Shaping a nanobody against a GCN5-related N-acetyltransferase

The starting design is a 122-residue nanobody that lays its CDR3 along a strand of the target, a GCN5-related N-acetyltransferase.

Target sequence: MNGFNERHTGAVYRETISSFVKDEDDKTVDGILGEIKWGWLYIEGLWIADDVRGSGLGAKLLQQLEAYALSKGVSNVRLETTSFQALDFYVKQGYTVFGQLPDMPPTFTSYFLKKQTGI

Starting nanobody: QVQLQESGGGLVQAGGSLRLSCAASGRTSSINIMGWFRQAPGKEREFVAAVEVSDGTTYNADSVKGRFTISRDNAKNTVSLQMNSLKPEDTAVYYCAALASTDNPLEFRLYWGQGTQVTVSS

In silico complex, binder last:
């Protein structure tokens, strides 16, 4: 099995991972945060500064986290979003919607997405 | 570690065309994405177009789709922006940018050129 095969003795293997873009002043301008837990990479957040949005930086950050997780034997990735812009972005990156909940939060729809890498 | 130099800016009448070039030097093998941004007076810098080095995937802002085309030269350290059907609202300083890997595999750095002025008059 994917991520469980990488656990050590003890309870549940868990690793927080992140990737960042820094400017020439060594300040972080963009980032992605995820967690490997129970054999899945969960994307907790992706933050792209407005002035660089749409330029491919988000895709590169996501690809880097996916590659890192794969190097640890974790090929299943999941996330959730209420944003149509984020939904379109992840679908273009090969993610598939596998569920949705209306009114979560009220007047919004939560979308649940997954992807299997390494194939 | 990466240096970028823009060229090709200038004054052009509305409806005209310009071609911008950006040459990268330094640690160019680390570059993952090259692209163009612009900043008009009193506005924040905004994205125009970018190209991924590895597979040639391009990105364009909606405001320039169908009018601007980004491409990489055979040298692979130079990107160009062909700007057609120019409008006065395209007037801005155009900046080349590059996203590069570092020795830390989870870190990227974003480098900027000094900018080249494009002025579109009626």
């Amino acid at each position: 099995m994917n991520g469980f095969n990488e656990r050590h003795t003890g309870a549940v293997y868990r690793e927080t991972i992140s990737s960042f873009v820094k400017d020439e002043d060594d300040k972080t301008v963009d980032g992605i945060l995820g967690e490997i837990k129970w054999g899945w990479l969960y994307i907790e957040g992706l933050w792209i500064a407005d002035d660089v949005r749409g330029s491919g930086l988000g895709a590169k950050l996501l690809q880097q986290l996916e590659a890192y997780a794969l190097s640890k034997g974790v090929s299943n990735v999941r996330l959730e979003t209420t944003s149509f812009q984020a939904l379109d972005f992840y679908v273009k990156q090969g993610y598939t919607v596998f569920g949705q909940l209306p009114d979560m939060p009220p007047t919004f729809t939560s979308y649940f997405l997954k992807k299997q890498t390494g194939i | 570690q990466v240096q970028l130099q823009e060229s090709g800016g200038g004054l052009v009448q509305a409806g005209g065309s310009l071609r911008l070039s950006c040459a990268a030097s330094g640690r160019t093998s680390s570059i993952n994405i090259m692209g163009w941004f612009r900043q008009a007076p009193g506005k924040e810098r905004e994205f125009v177009a970018a190209v991924e080095v590895s597979d040639g995937t391009t990105y364009n802002a909606d405001s320039v789709k169908g009018r601007f085309t980004i491409s990489r030269d055979n040298a692979k350290n130079t990107v160009s922006l062909q700007m057609n059907s120019l409008k006065p609202e395209d007037t801005a300083v155009y900046y080349c940018a590059a996203l590069a890997s570092t020795d830390n595999p989870l870190e990227f750095r974003l480098y900027w050129g000094q900018g080249t002025q494009v002025t579109v008059s009626s």

Numbering runs sequentially along each chain, without an antibody scheme. Binder L106, F108 and L110 pair their backbones with target F20 and K22, and binder R109 forms a salt bridge with target D26. CDR1, CDR2 and the framework cover the target's V52 to K60 stretch. Every structure and outcome here comes from prediction, and none was measured at the bench.

The first mutant changes I to M at position 33 and L to Y at 110. It outperforms the start in silico by a wide margin. M33 touches target G56 and K60 much as isoleucine did. Y110 keeps the backbone bond to target K22, while its ring settles against V21 and V29 and its side chain hydrogen-bonds to D30. These additions are the likelier explanation, though the substitutions are not separated. Both carry forward into the running best.

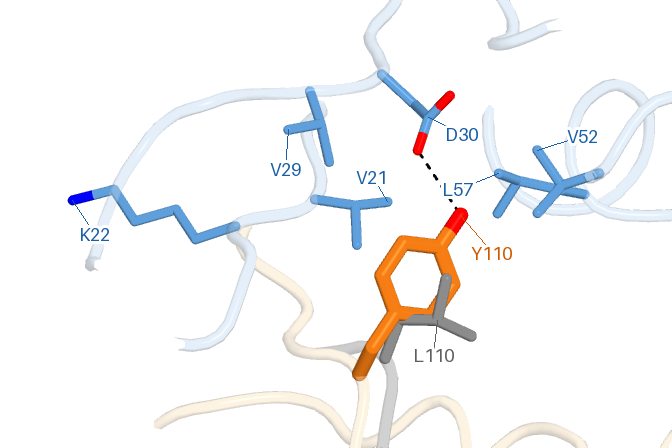
L to Y at 110 near target V21, V29 and D30, with the old side chain gray, the new one orange and target residues blue. Throughout, dashed lines are the polar contacts of just the one model drawn; the description keeps to bonds found in a majority of the models.

Next come N to E at position 32, M to T at 33, S to T at 54 and P to A at 105. The predicted effect is negative. E32 gains a salt bridge with target K60, but the shorter T33 leaves G56 and only grazes K60, and T54 has no steady contact. The new charge pair may not repay the lost packing.

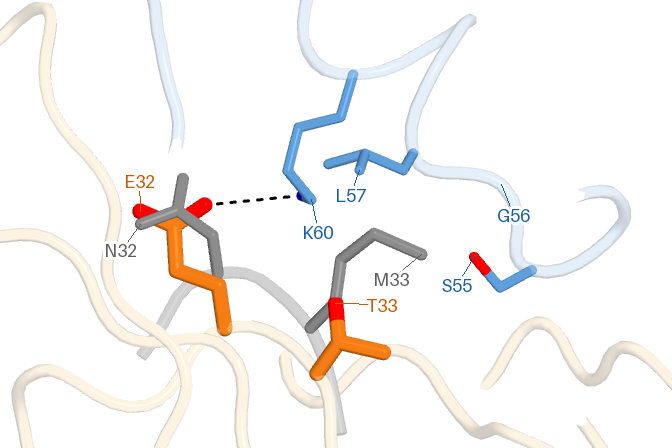
M to T at 33 and N to E at 32, near target G56 and K60.

With Y to K at position 59, E to F at 107 and R to K at 109, the mutant underperforms badly in silico. It cannot be placed with confidence, so any explanation rests on the old contacts. Y59 lay against target S55 and G56, while E107 and R109 formed salt bridges with target K22 and D26, respectively. All three interactions are disturbed at once.

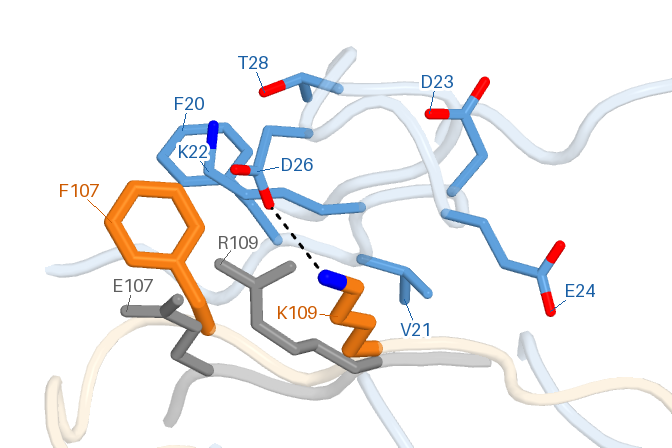
R to K at 109 and E to F at 107, near target F20, K22 and D26.

Changing N to D at position 32, L to W at 99 and F to L at 108 has a positive predicted effect. D32 only brushes the target, and W99 rests on target L57. The smaller L108 keeps its backbone pairing but gives up target K60 and L61. Meanwhile binder L106 gains target S18 and L65, so the loop may be seating differently. This mutant becomes the running best.

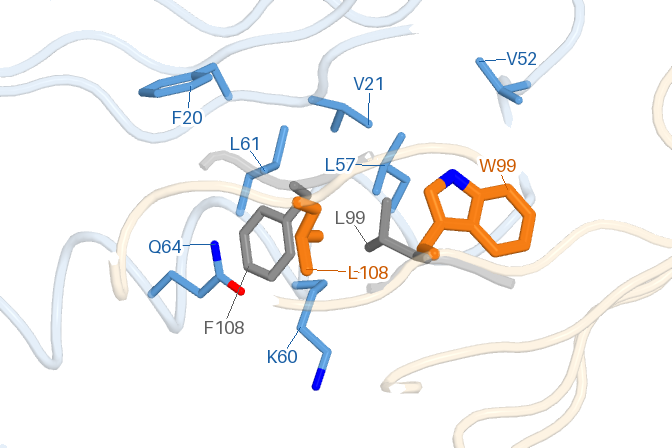
F to L at 108 and L to W at 99, near target V21, L57 and L61.

The predicted effect of N to L at position 104, E to D at 107 and L to W at 108 is strongly negative. No reliable pose emerges. L108 sat between target V21 and Q64, where tryptophan could crowd the paired backbones, although the other two substitutions, both beside target F20, may contribute.

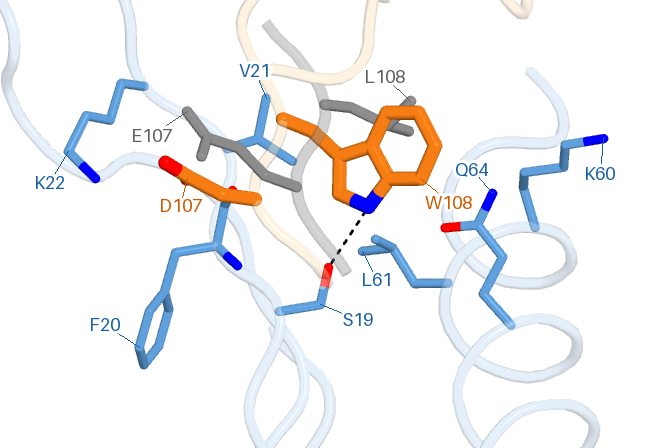
L to W at 108 and E to D at 107, near target F20, V21 and Q64.

A mutant with L to K at position 106 and Y to V at 110 underperforms heavily in silico. L106 nestled among target S18, S19, L65 and Y68, whereas lysine retains only the backbone bond to F20. A charge probably suits that partly greasy site poorly. V110 also lets go of target V29, D30 and V52.

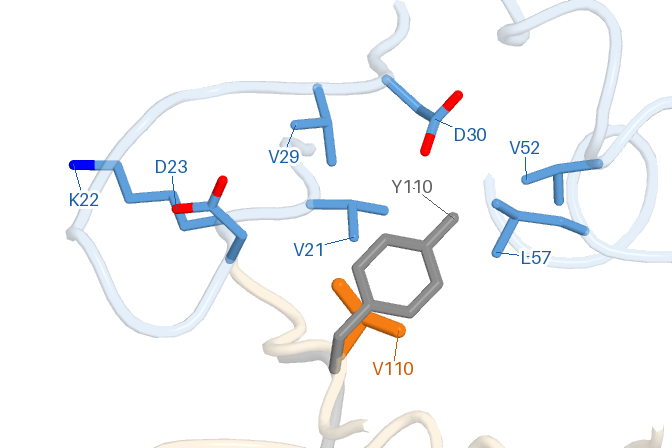
Y to V at 110, near target V21, V29, D30 and V52.

Combining M to I at position 33, V to R at 53, W to L at 99 and Y to L at 110 gives a large negative predicted effect. I33 preserves the old contacts, R53 finds no steady partner, and L99 touches more target residues than tryptophan did. However, L110 keeps only its backbone bond, and binder L106 slips off target S18 and L65. A shifted loop could be part of the cost.

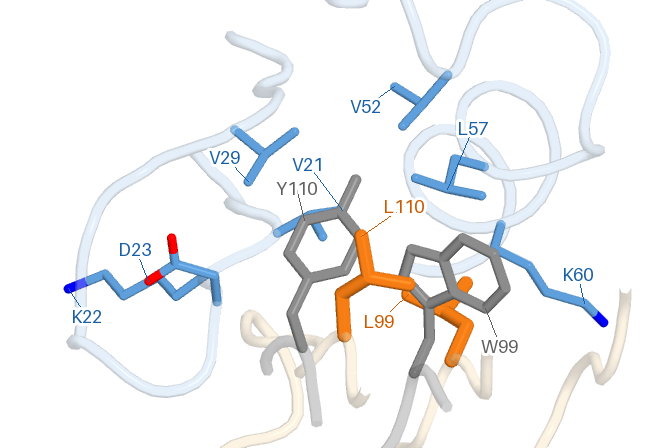
Y to L at 110 and W to L at 99, near target V21, V29 and L57.

Another mutant carries E to I at position 52, L to H at 106, R to Y at 109 and Y to F at 110. In silico it underperforms by a long way, and its placement is uncertain. Tyrosine cannot reproduce the salt bridge to target D26, phenylalanine lacks the hydroxyl that reached D30, and histidine brings polarity to the site by L65. Any of these could matter.

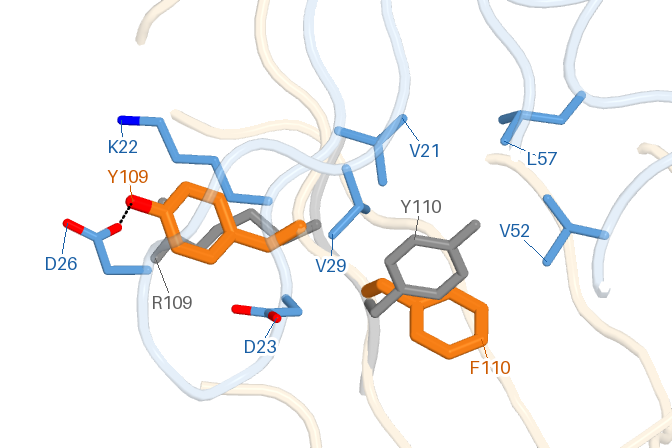
Y to F at 110 and R to Y at 109, near target D26 and V29.

For D to Y at position 32, Y to E at 59 and L to Y at 108, the predicted effect is sharply negative. There is no trustworthy pose to inspect. Glutamate removes the flat ring that covered target S55 and G56, and Y108 adds bulk beside V21 and Q64, both plausible costs.

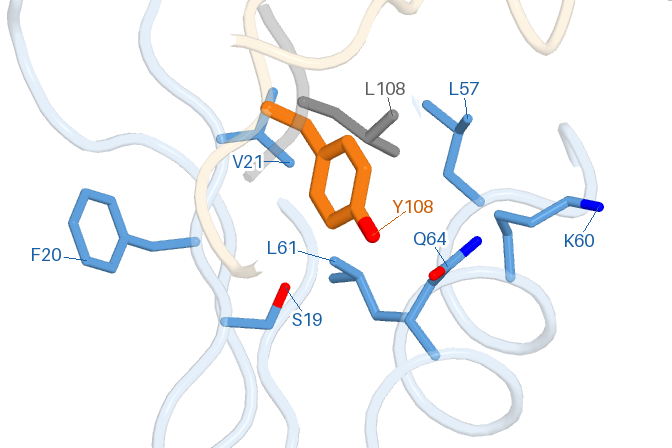
L to Y at 108, near target V21, L61 and Q64.

Substituting L to M at position 106, E to F at 107 and Y to F at 110 yields a mutant that greatly underperforms in silico. It too lacks a confident pose. All three residues lay along the target strand around F20, and all three replacements are hydrophobic, which suggests that greasiness alone is not enough here.

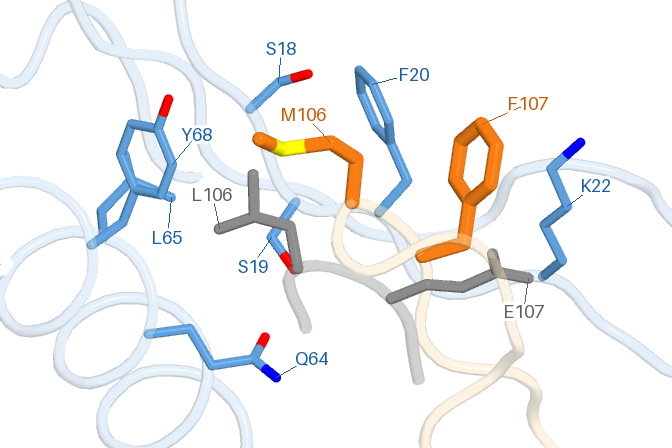
L to M at 106 and E to F at 107, near target F20, L65 and Y68.

The predicted effect is negative for M to I at position 33, R to K at 109 and Y to L at 110. K109 keeps the positive charge but loses the salt bridge to target D26, perhaps because lysine lacks arginine's reach and broad bonding head. L110 sheds the tyrosine's side-chain contacts, and I33 only skims the target.

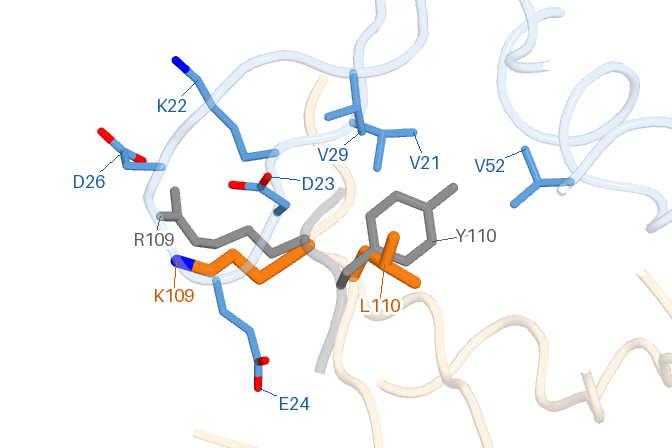
Y to L at 110 and R to K at 109, near target D26 and V29.

With Y to L at position 59, N to V at 104, L to E at 106 and Y to L at 110, the mutant underperforms severely in silico. Its pose is unresolved. Two contacting rings disappear, and a negative charge replaces the leucine against target L65 and Y68, where burying it would probably be costly.

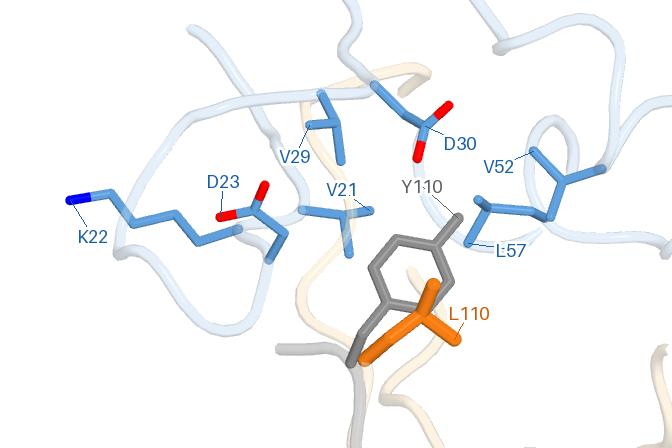
Y to L at 110 near target V21, V29 and D30, with the mutant laid onto the earlier design's pose.

Together, Y to F at position 59, P to G at 105, E to D at 107 and L to F at 108 have a strongly negative predicted effect. F59 keeps its contacts, G105 and D107 gain hydrogen bonds, and F108 recovers target K60 and L61. Yet binder L106 loses target S18, L65 and its backbone pairing with F20. The larger ring or the flexible glycine may be unseating it.

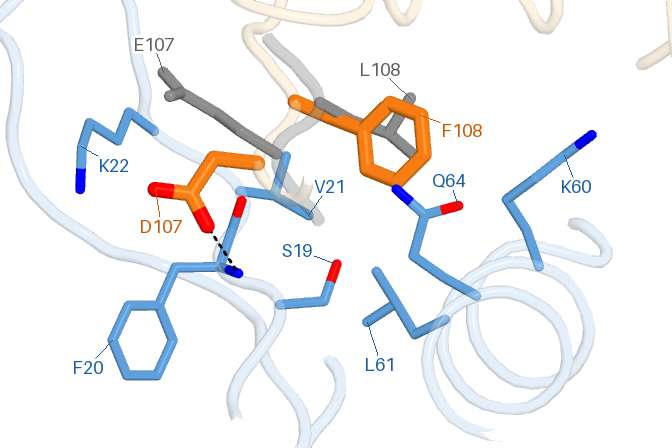
L to F at 108 and E to D at 107, near target F20, K60 and L61.

A mutant bearing W to L at position 99, L to F at 106, R to Y at 109 and Y to K at 110 underperforms in silico. L99 spreads onto target V21 and K60. F106 stays against target Y68 but trades S18 and L65 for I17 and Q64. Y109 reduces the salt bridge with target D26 to a hydrogen bond, while K110 forms a bridge with D30. These mixed exchanges point to no clear cause.

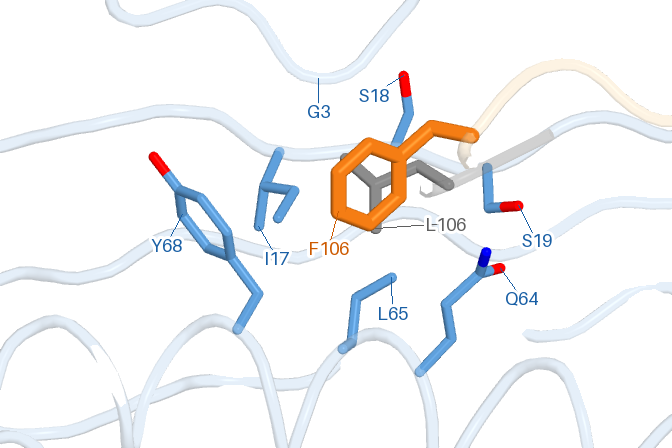
L to F at 106, near target I17, S19, Q64 and Y68.

Pairing L to N at position 106 with L to Y at 108 produces a large negative predicted effect. Y108 holds leucine's contacts and adds a hydrogen bond to target Q64. The polar N106, however, loses target S19, L65 and Y68, making that vacated site the likelier problem.

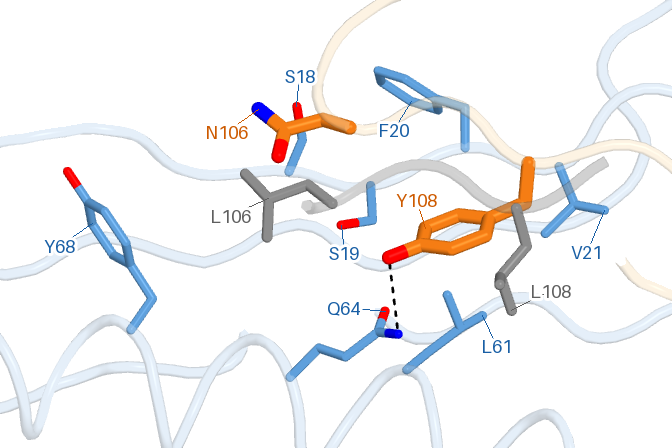
L to Y at 108 and L to N at 106, near target S19, Q64 and Y68.

With M to I at position 33, E to D at 52, A to V at 100 and Y to R at 110, the mutant outperforms the running best in silico. D52 forms a salt bridge with target K60, which glutamate only grazed. I33 lies on target L57 and K60, and V100 has no steady contact. R110 keeps just the backbone bond, so the tyrosine's packing is dispensable in this combination. Arginine might suit the nearby acidic target residues D23 and D30, but no salt bridge supports that idea. All four substitutions are kept.

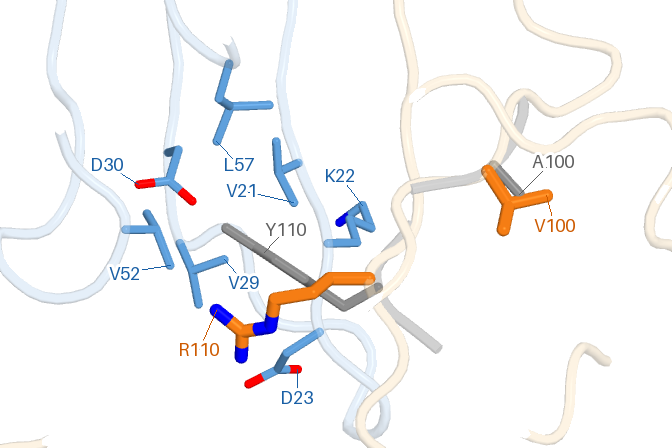
Y to R at 110 and A to V at 100, near target K22, D23 and D30.

That mutant is the best overall, with a confidently predicted interface, and it far outperforms the start in silico.

Its sequence: QVQLQESGGGLVQAGGSLRLSCAASGRTSSIDIMGWFRQAPGKEREFVAAVDVSDGTTYNADSVKGRFTISRDNAKNTVSLQMNSLKPEDTAVYYCAAWVSTDNPLELRRYWGQGTQVTVSS

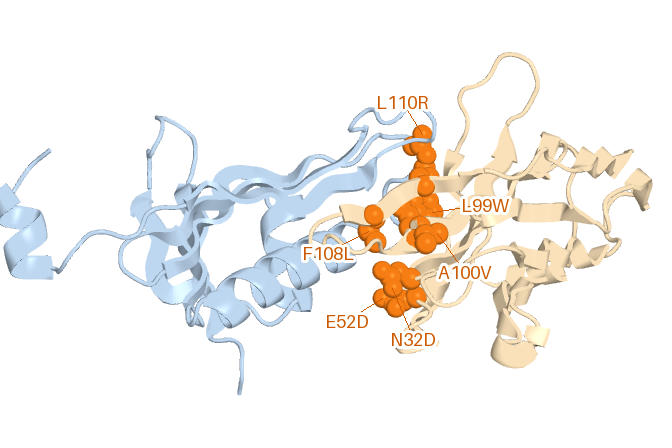
The final complex, with the target pale blue, the binder pale orange and side chains that differ from the start as orange spheres.

The predictions favor a CDR3 that pairs its backbone with target F20 and K22 through positions 106, 108 and 110. They favor leucine at 106 against target L65 and Y68, a compact leucine at 108, glutamate at 107, and arginine at 109 for target D26. Position 110 does well with tyrosine or arginine, depending on its companions. Away from the strand, the favored design has binder W99 on target V21, V52 and L57, isoleucine at 33 and aspartate at 52 by target K60, and Y59 over target S55 and G56. Framework F37, R45 and F47 hold the target loop around D51.

Since substitutions always come in groups, each preference is an inference. The predictions argue against polar or charged side chains at 106, bringing rings back to 108, small aliphatic residues at 110, and replacing Y59, E107 or R109. An extra hydrogen bond or salt bridge appears to be a poor trade when L106 leaves its seat.